Q: The target is a DUF3256 family protein from Flavobacteriaceae: MKRKLIILLIVLSNLPSFSQTIADFFITVPDSSMMSLSKEKRKQILRYSSDNLTKKDAYKDLRDSKNLYAFDIFDKKNGYLRMIGAFEGQVQMCYWNLKNGNKLIAIYIEGCGPVCYIEQFDFYEYDGVKFNPINWKSIIPEIYNDFLGADYKKKLKTLKEQDILATLLFELPRNGKNIIGKWGNEDSQKVYRNFSIGDRMNLKWNDGSFLKGNIYWKK

The starting design is a 65-residue minibinder: MIKIVENDGLKVISIEFPLKDGDDWIEIRISLYIKPSGKAILYITIITYKDGKKTTKTYIKKLKR

A model of the two together, with the target as the first chain:
Amino acid sequence: MKRKLIILLIVLSNLPSFSQTIADFFITVPDSSMMSLSKEKRKQILRYSSDNLTKKDAYKDLRDSKNLYAFDIFDKKNGYLRMIGAFEGQVQMCYWNLKNGNKLIAIYIEGCGPVCYIEQFDFYEYDGVKFNPINWKSIIPEIYNDFLGADYKKKLKTLKEQDILATLLFELPRNGKNIIGKWGNEDSQKVYRNFSIGDRMNLKWNDGSFLKGNIYWKK
Amino acid sequence: MIKIVENDGLKVISIEFPLKDGDDWIEIRISLYIKPSGKAILYITIITYKDGKKTTKTYIKKLKR
């Protein structure tokens, strides 16, 4: 009887199967997509994080850790994080499971000084080994003009003539799969209501790309 | 480092210098926003982190064409 072979098969069949989490991707994505932070700096940030499903005061973590960045939301279960710190802005990160078995990973950097803008928006298809970059404009449709409605050409002209600044921003999903497109500027919200038919749009997940959804007003 | 980004007709040129003092830090951000009209706004933003608190002070100059 090959008792050693049977024991080896039992041991191999009981090895745990490990899947990667948002914490693993936070460490392993290319440095250029994560504020040029080294992997060691990212590990230091994670040491002072705990799963926090509600917004917390991340600035206490910054004091205790001497890090420049901390998470104000870290949701391991839903695969989402939001990082703040020594800059005006935010970093958001999440991932989706593709039907082909790969992951789509998004890193969104919003800069503010004080008007907020898209500083960087990176996507990767991850096959378990390699991060293959995807241009975000190839999977997210152009939506700026949709916020202005049927009269968008006239409204664009008026926005330019009146020197009105309205930007397009995004919110990555913490819950569900949809990205939210956000149009306008918090400092001039009264002006937006004269031009746009809403200030939010659902971008509906479609297995590696996004489709235009409804436009609405944030409550 | 100088960063240049452009989306939806807005161009932003920015420089950031973080200055660390022990557990505290100051970041100075100089940002030039060039609007679709061609008009520009210069912002100088000073961000301080001290005693677990972040504060932001912004200086604004609108630039002539």
């Amino acid at each position: 009887m090959k008792r050693k072979l049977i024991i080896l098969l039992i041991v191999l069949s009981n090895l745990p199967s490990f899947s990667q989490t948002i914490a693993d991707f936070f460490i392993t994505v290319p440095d250029s997509s994560m504020m040029s932070l080294s992997k060691e700096k990212r590990k230091q940030i994670l040491r002072y994080s705990s799963d926090n499903l509600t917004k917390k005061d991340a600035y206490k973590d910054l004091r205790d850790s001497k890090n420049l960045y901390a998470f104000d939301i870290f949701d391991k279960k839903n695969g989402y994080l939001r990082m703040i710190g020594a800059f005006e802005g935010q970093v958001q990160m999440c991932y989706w499971n593709l039907k082909n078995g790969n992951k789509l990973i998004a890193i969104y950097i919003e800069g503010c000084g004080p008007v907020c803008y898209i500083e960087q928006f990176d996507f990767y298809e991850y096959d378990g080994v390699k991060f293959n970059p995807i241009n975000w404009k190839s999977i997210i449709p152009e939506i700026y003009n949709d916020f202005l409605g049927a009269d968008y050409k006239k409204k664009l002209k008026t926005l330019k003539e009146q020197d009105i600044l309205a930007t397009l921003l995004f919110e990555l999903p913490r819950n569900g799969k949809n990205i939210i497109g956000k149009w306008g500027n918090e400092d001039s919200q009264k002006v937006y209501r004269n031009f746009s038919i809403g200030d939010r749009m659902n971008l509906k997940w479609n297995d590696g790309s996004f489709l235009k959804g409804n436009i609405y007003w944030k409550k | 480092m100088i960063k240049i980004v452009e989306n939806d007709g807005l161009k932003v040129i920015s420089i950031e210098f973080p200055l660390k003092d022990g557990d505290d830090w100051i970041e100075i951000r100089i940002s030039l926003y060039i609007k679709p009209s061609g008009k520009a706004i210069l912002y100088i933003t000073i961000i301080t982190y001290k005693d677990g608190k972040k504060t932001t002070k912004t200086y604004i100059k609108k630039l002539k064409r």

How does it sit?

A: All structures and outcomes here are computed, so real binding may differ. The binder lays its strands across the target. Its Val5, Val12 and Tyr33 gather around target Tyr117, while its Trp25, Glu27 and Ile47 meet the target loop from Ala86 to Glu88.

Q: The opening round tries D8E, where the binder's loop residue Asp8 rests against target Tyr144. Does predicted binding drop?

A: Yes, it drops. Glu8 still touches Tyr144, so the contacts don't explain the loss. The starting design remains the incumbent, the best so far.

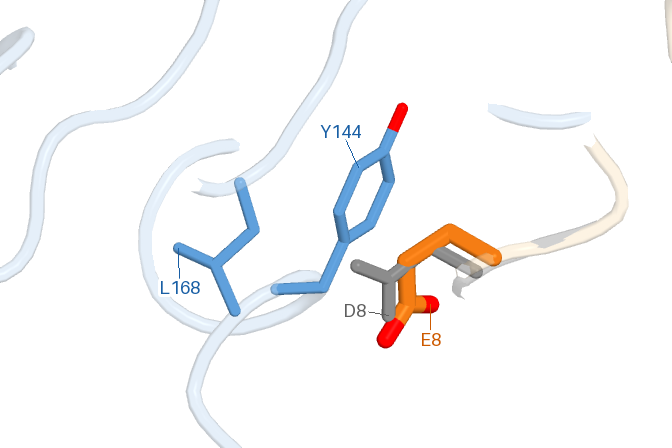
D8E near target Tyr144 and Leu168, with the old side chain gray, the new one orange and target residues blue. Here and below, any dashes link polar atoms that lie close in one sampled model; only those that persist from model to model count as bonds in the text.

Q: Next come N7V and Y43V. Binder Asn7 hydrogen-bonds to the backbone of target Ile118, and Tyr43 covers target Gly113 and Pro114. How does this variant stack up against the incumbent?

A: Behind it, as modelled. Val7 touches Ile118 without the hydrogen bond, and Val43 reaches only Pro114. Either loss could be responsible.

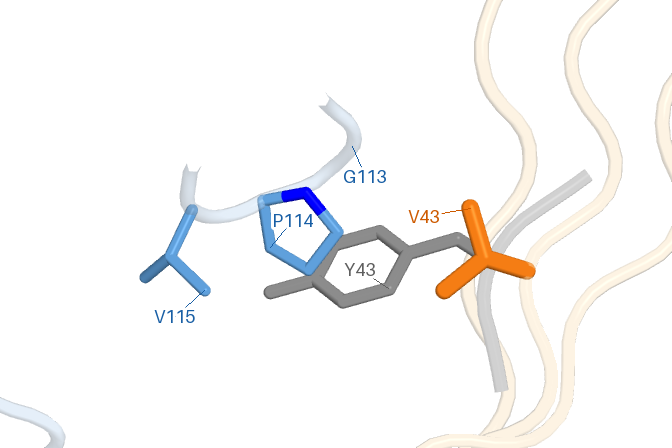
Y43V beside target Gly113, Pro114 and Val115.

Q: Binder Tyr49 lies against target Tyr59 and Arg63 and bonds to the Tyr59 backbone. Is Y49W a poorer binder?

A: No, it is predicted to be equivalent, and the incumbent stays. Trp49 keeps only the packing with Tyr59, suggesting that the hydroxyl's bond is dispensable.

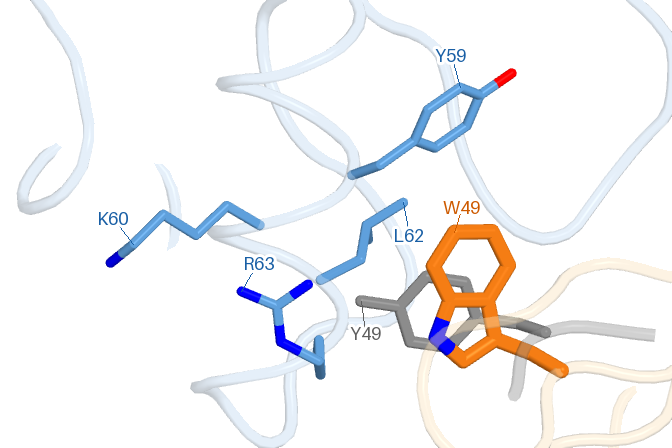
Y49W among target Tyr59, Lys60, Leu62 and Arg63.

Q: Consider N7Q, S37T and K54M. Binder Asn7 bonds to target Ile118, Ser37 bonds to target Asp163, and Lys54 contacts target Tyr59 and pairs with Glu88. Do these swaps make binding less effective?

A: No, more effective in the prediction, and this becomes the incumbent. Gln7 bonds to the backbones of target Ile118 and Leu168. Thr37 keeps the Asp163 bond and adds packing with target Lys160, and Met54 meets target Leu62. The pose also shifts, so no single swap can take the credit.

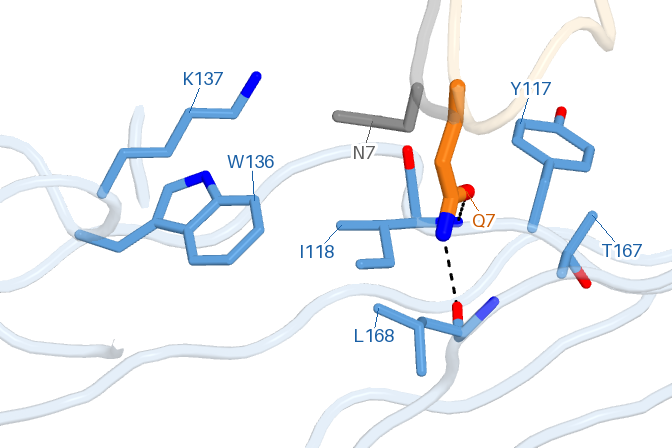
N7Q near target Tyr117, Ile118, Thr167 and Leu168.

Q: In the binder's fourth strand, Lys39 now forms a salt bridge with target Asp163, and Ile41 touches target Pro114. Do K39Y and I41V weaken binding?

A: Yes, it is expected to be far weaker. Tyr39 only grazes Asp163, and Val41 makes no lasting contact. The lost charge, the shorter side chain or both probably matter.

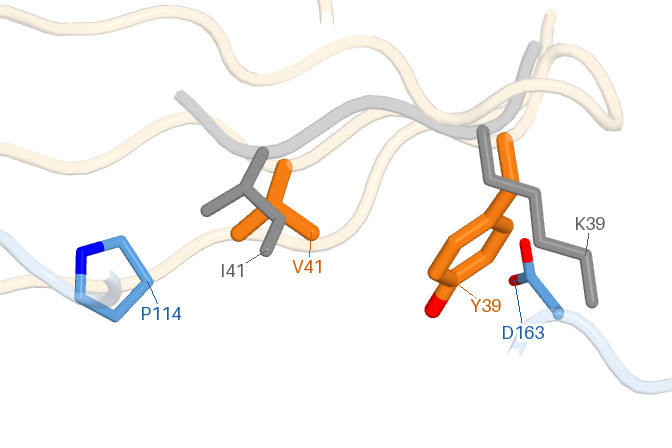
K39Y and I41V with target Pro114 and Asp163.

Q: Judge D23E, W25F and Y33F together. Binder Asp23 pairs with target Lys66, and Trp25 rests on target Leu68 and Ala86. Binder Tyr33 bonds to the target's Gly113 backbone and contacts Pro114, Val115 and Tyr117. Does binding drop?

A: Yes, predicted binding drops sharply. Glu23 touches Lys66 without the salt bridge, Phe25 keeps the same partners, and Phe33 lacks the hydroxyl for the backbone bond. The lost polar contacts are plausible causes.

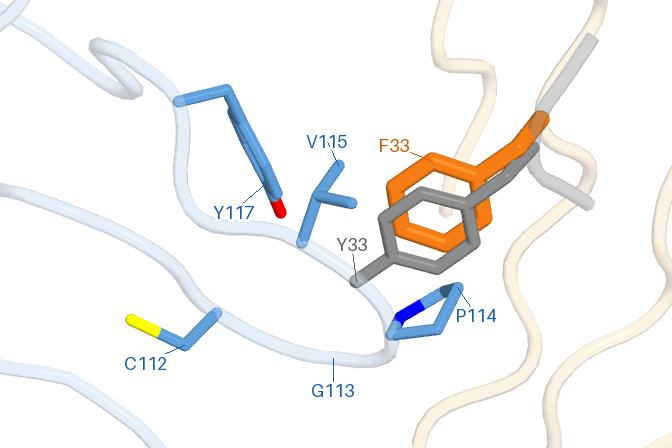
Y33F beside target Gly113, Pro114, Val115 and Tyr117.

Q: Q7N reverses an earlier swap in the binder's first strand, where Gln7 bonds to target Ile118 and Leu168. How does it compare with the incumbent?

A: Roughly level in the model, so Gln7 stays. Asn7 holds Ile118 but loses Leu168, which suggests that the extra bond alone does not explain the earlier gain.

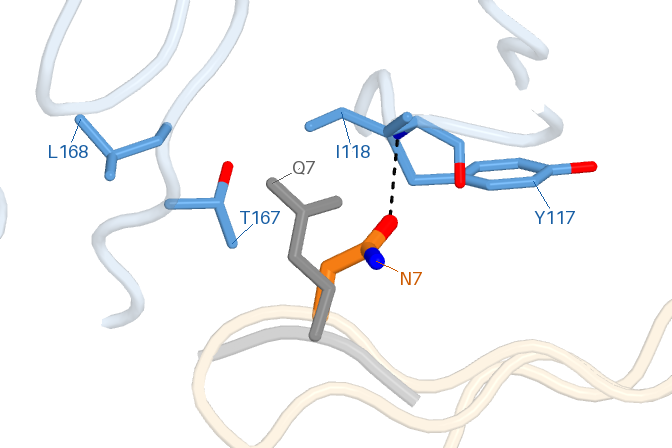
Q7N near target Ile118 and Leu168.

Q: D23I replaces the binder's loop aspartate that pairs with target Lys66. Is this a poorer binder?

A: Yes, a far poorer one by prediction. Ile23 finds no stable partner, and binder Lys39 and Ile41 lose their contacts with target Asp163 and Pro114. The charge pair may help seat the wider interface.

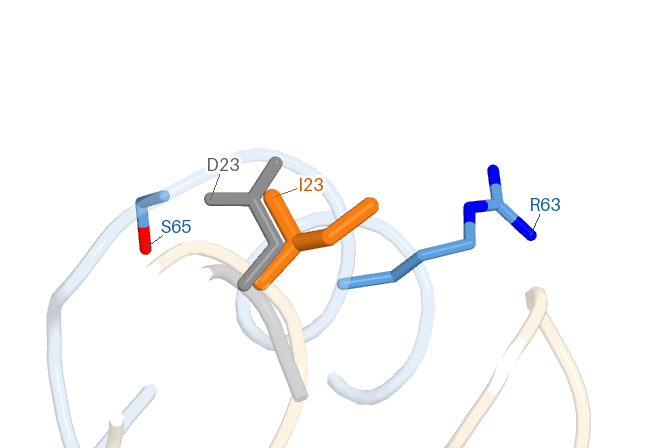
D23I near target Arg63 and Ser65, with the old binder laid onto the new pose.

Q: What about K3F, Q7L and P36F? Binder Lys3 pairs with target Glu119, Gln7 bonds to the target backbone, and Pro36 touches target Leu165. Is the variant less effective at binding?

A: Yes, far less, as computed. The model cannot place it on the target with confidence, so its contacts are unknown. Trading polar anchors for hydrophobic groups may contribute.

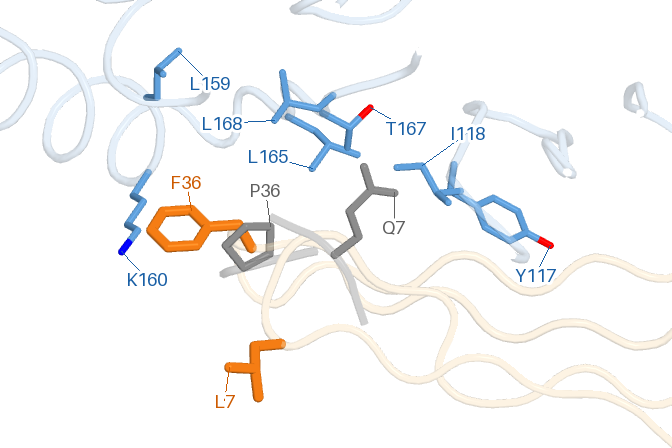
Q7L and P36F near target Ile118, Lys160, Leu165 and Leu168, with the variant laid onto the earlier design's pose.

Q: In the binder's third strand, Glu27 hardly reaches target Ala86, and Lys35 forms a salt bridge with target Asp163. Do E27H and K35L make a weaker binder?

A: No, a stronger one in the prediction, and both carry forward. His27 bonds to the Ala86 backbone and lies against target Ala86 and Phe87, while Leu35 meets target Asp163 and Leu165. Closer packing may outweigh the lost charge pairing.

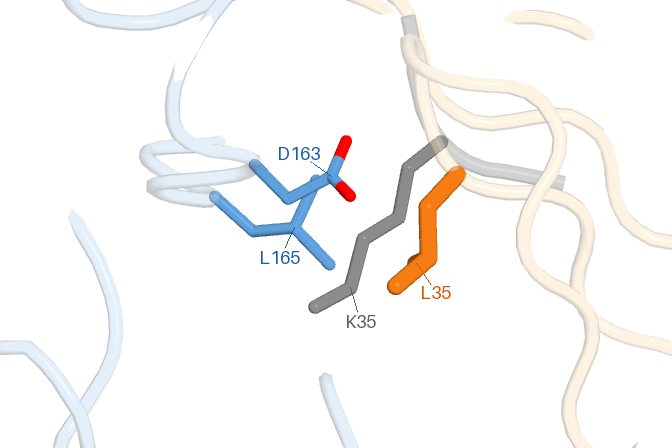
K35L beside target Asp163 and Leu165.

Q: H27K and L35K replace those same residues, at target Ala86 and Phe87 and at Asp163 and Leu165. Does binding fall?

A: No, predicted binding holds steady, and the incumbent stays. Lys27 bonds to target Tyr69 and the Ala86 backbone, and Lys35 regains its salt bridge. Both pairs bond to Ala86, hinting that replacing Glu27 is the useful change, though no variant isolates it.

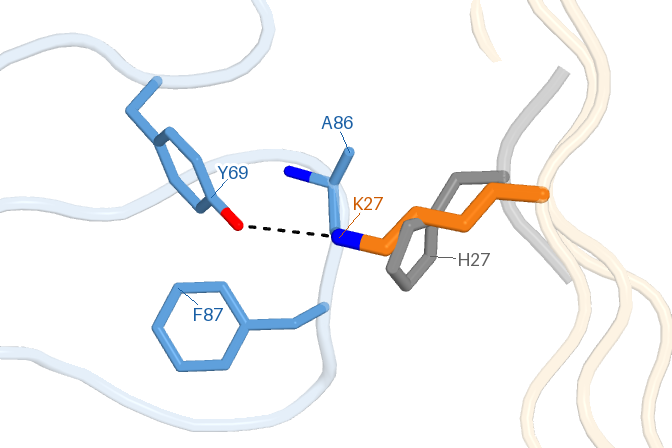
H27K with target Tyr69, Ala86 and Phe87.

Q: Thr56, in the binder's fifth strand, has no consistent target contact. Where does T56I stand against the incumbent?

A: About level, as modelled, and it is not kept. Ile56 has no regular partner either, which probably explains the tie.

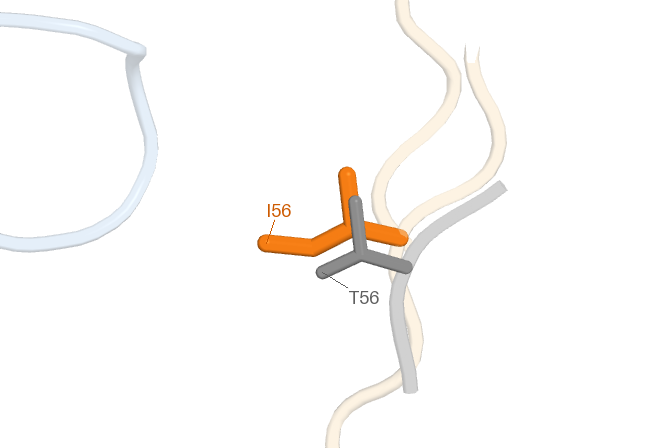
T56I, with no target residue close enough to be drawn.

Q: Binder Gln7 still bonds to target Ile118 and Leu168, and Asp23 leans on target Lys66. Do Q7D and D23N give a poorer binder?

A: Yes, it is predicted to be much poorer. Asp7 touches Ile118 without the backbone bonds, and Asn23 loses its hold on Lys66. Aspartate lacks an amide's hydrogen-bond donor and asparagine lacks a charge, so either swap could hurt.

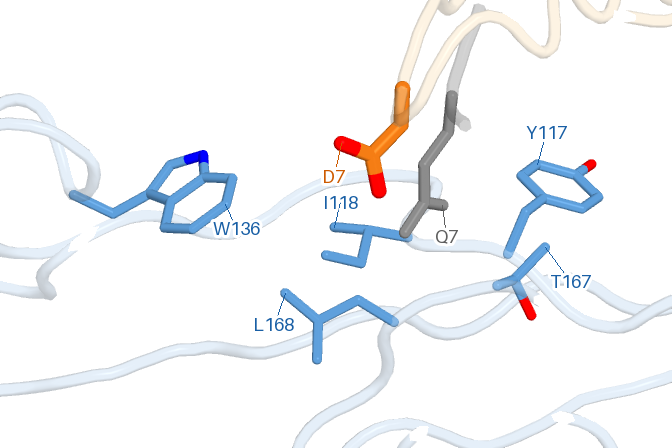
Q7D near target Ile118, Trp136 and Leu168.

Q: Binder Trp25 now bonds to the target's Lys66 backbone and rests on Leu68 and Ala86. Does W25F alone make binding less effective?

A: No, modelled binding improves, making this the incumbent. Phe25 settles against Lys66 and Leu68, while binder Arg29 and Thr45 gain contact with target Phe87. The smaller ring may let the sheet sit closer. This points to D23E or Y33F in the earlier combined loss, although the surrounding design has changed.

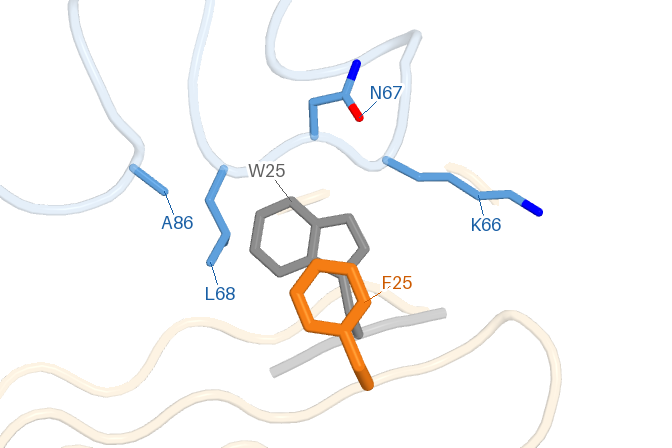
W25F among target Lys66, Asn67, Leu68 and Ala86.

Q: Q7I and Y49I replace the binder's backbone-bonding Gln7 and its Tyr49, now against target Lys66. Is binding weaker?

A: Yes, far weaker by prediction. Ile7 touches target Trp136 instead of Ile118 and Leu168, and Ile49 only brushes target Asn67 and Leu68. Losing the amide is again a likely cause, but Y49I may share the blame.

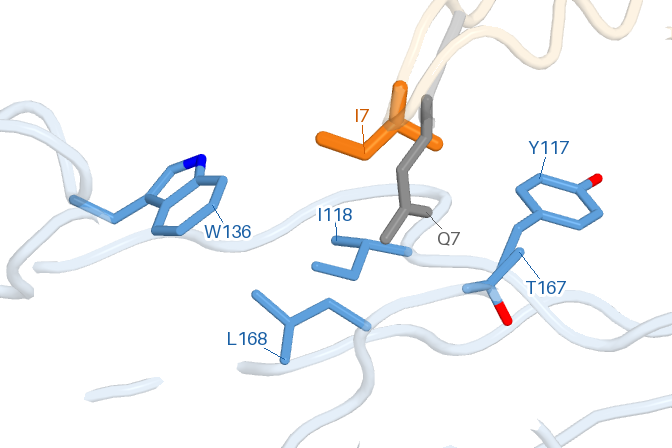
Q7I near target Ile118, Trp136 and Leu168.

Q: In this incumbent, binder Thr56 just grazes target Ala86. Does binding drop with T56I?

A: No, it is expected to hold steady, and Thr56 stays. Ile56 does pack against Ala86, apparently to little benefit.

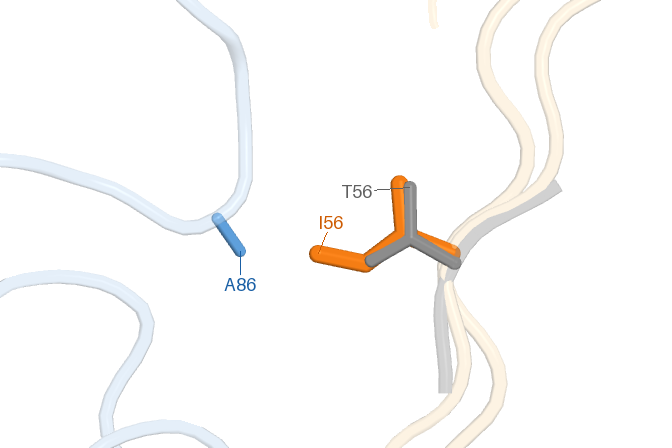
T56I beside target Ala86.

Q: Which design is best overall?

A: The one carrying N7Q, W25F, E27H, K35L, S37T and K54M. It has a confidently modelled interface and is predicted to bind far better than the start: MIKIVEQDGLKVISIEFPLKDGDDFIHIRISLYILPTGKAILYITIITYKDGKMTTKTYIKKLKR

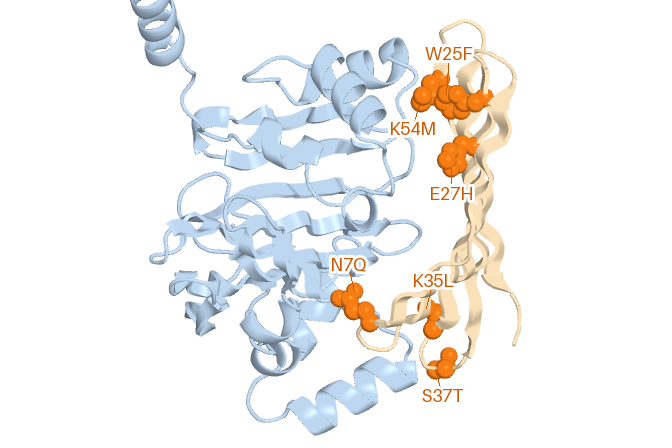
The final complex, with the target pale blue, the binder pale orange and the side chains that differ from the start as orange spheres.

Q: What does this target want from a binder?

A: The predictions favor polar anchors around a packed centre. Binder position 7 suits an amide, Gln or Asn, that bonds to the target's Ile118 backbone. Every variant without one fares worse, though each carries other swaps. Position 23 suits aspartate facing target Lys66, and position 8 prefers aspartate to glutamate.

For packing, they favor phenylalanine over tryptophan at binder position 25, against target Lys66 and Leu68. At positions 27 and 35, histidine with leucine does about as well as a pair of lysines. The best design also keeps Tyr33, Ile41 and Tyr43 around target Pro114, Lys3 at target Glu119, and Pro36 and Thr37 along the target stretch from Lys160 to Leu165, although their separate contributions are untested.

Tryptophan at binder position 49 and isoleucine at 56 bring no predicted gain. What the predictions most consistently disfavor is making the anchors at 7 and 23 hydrophobic.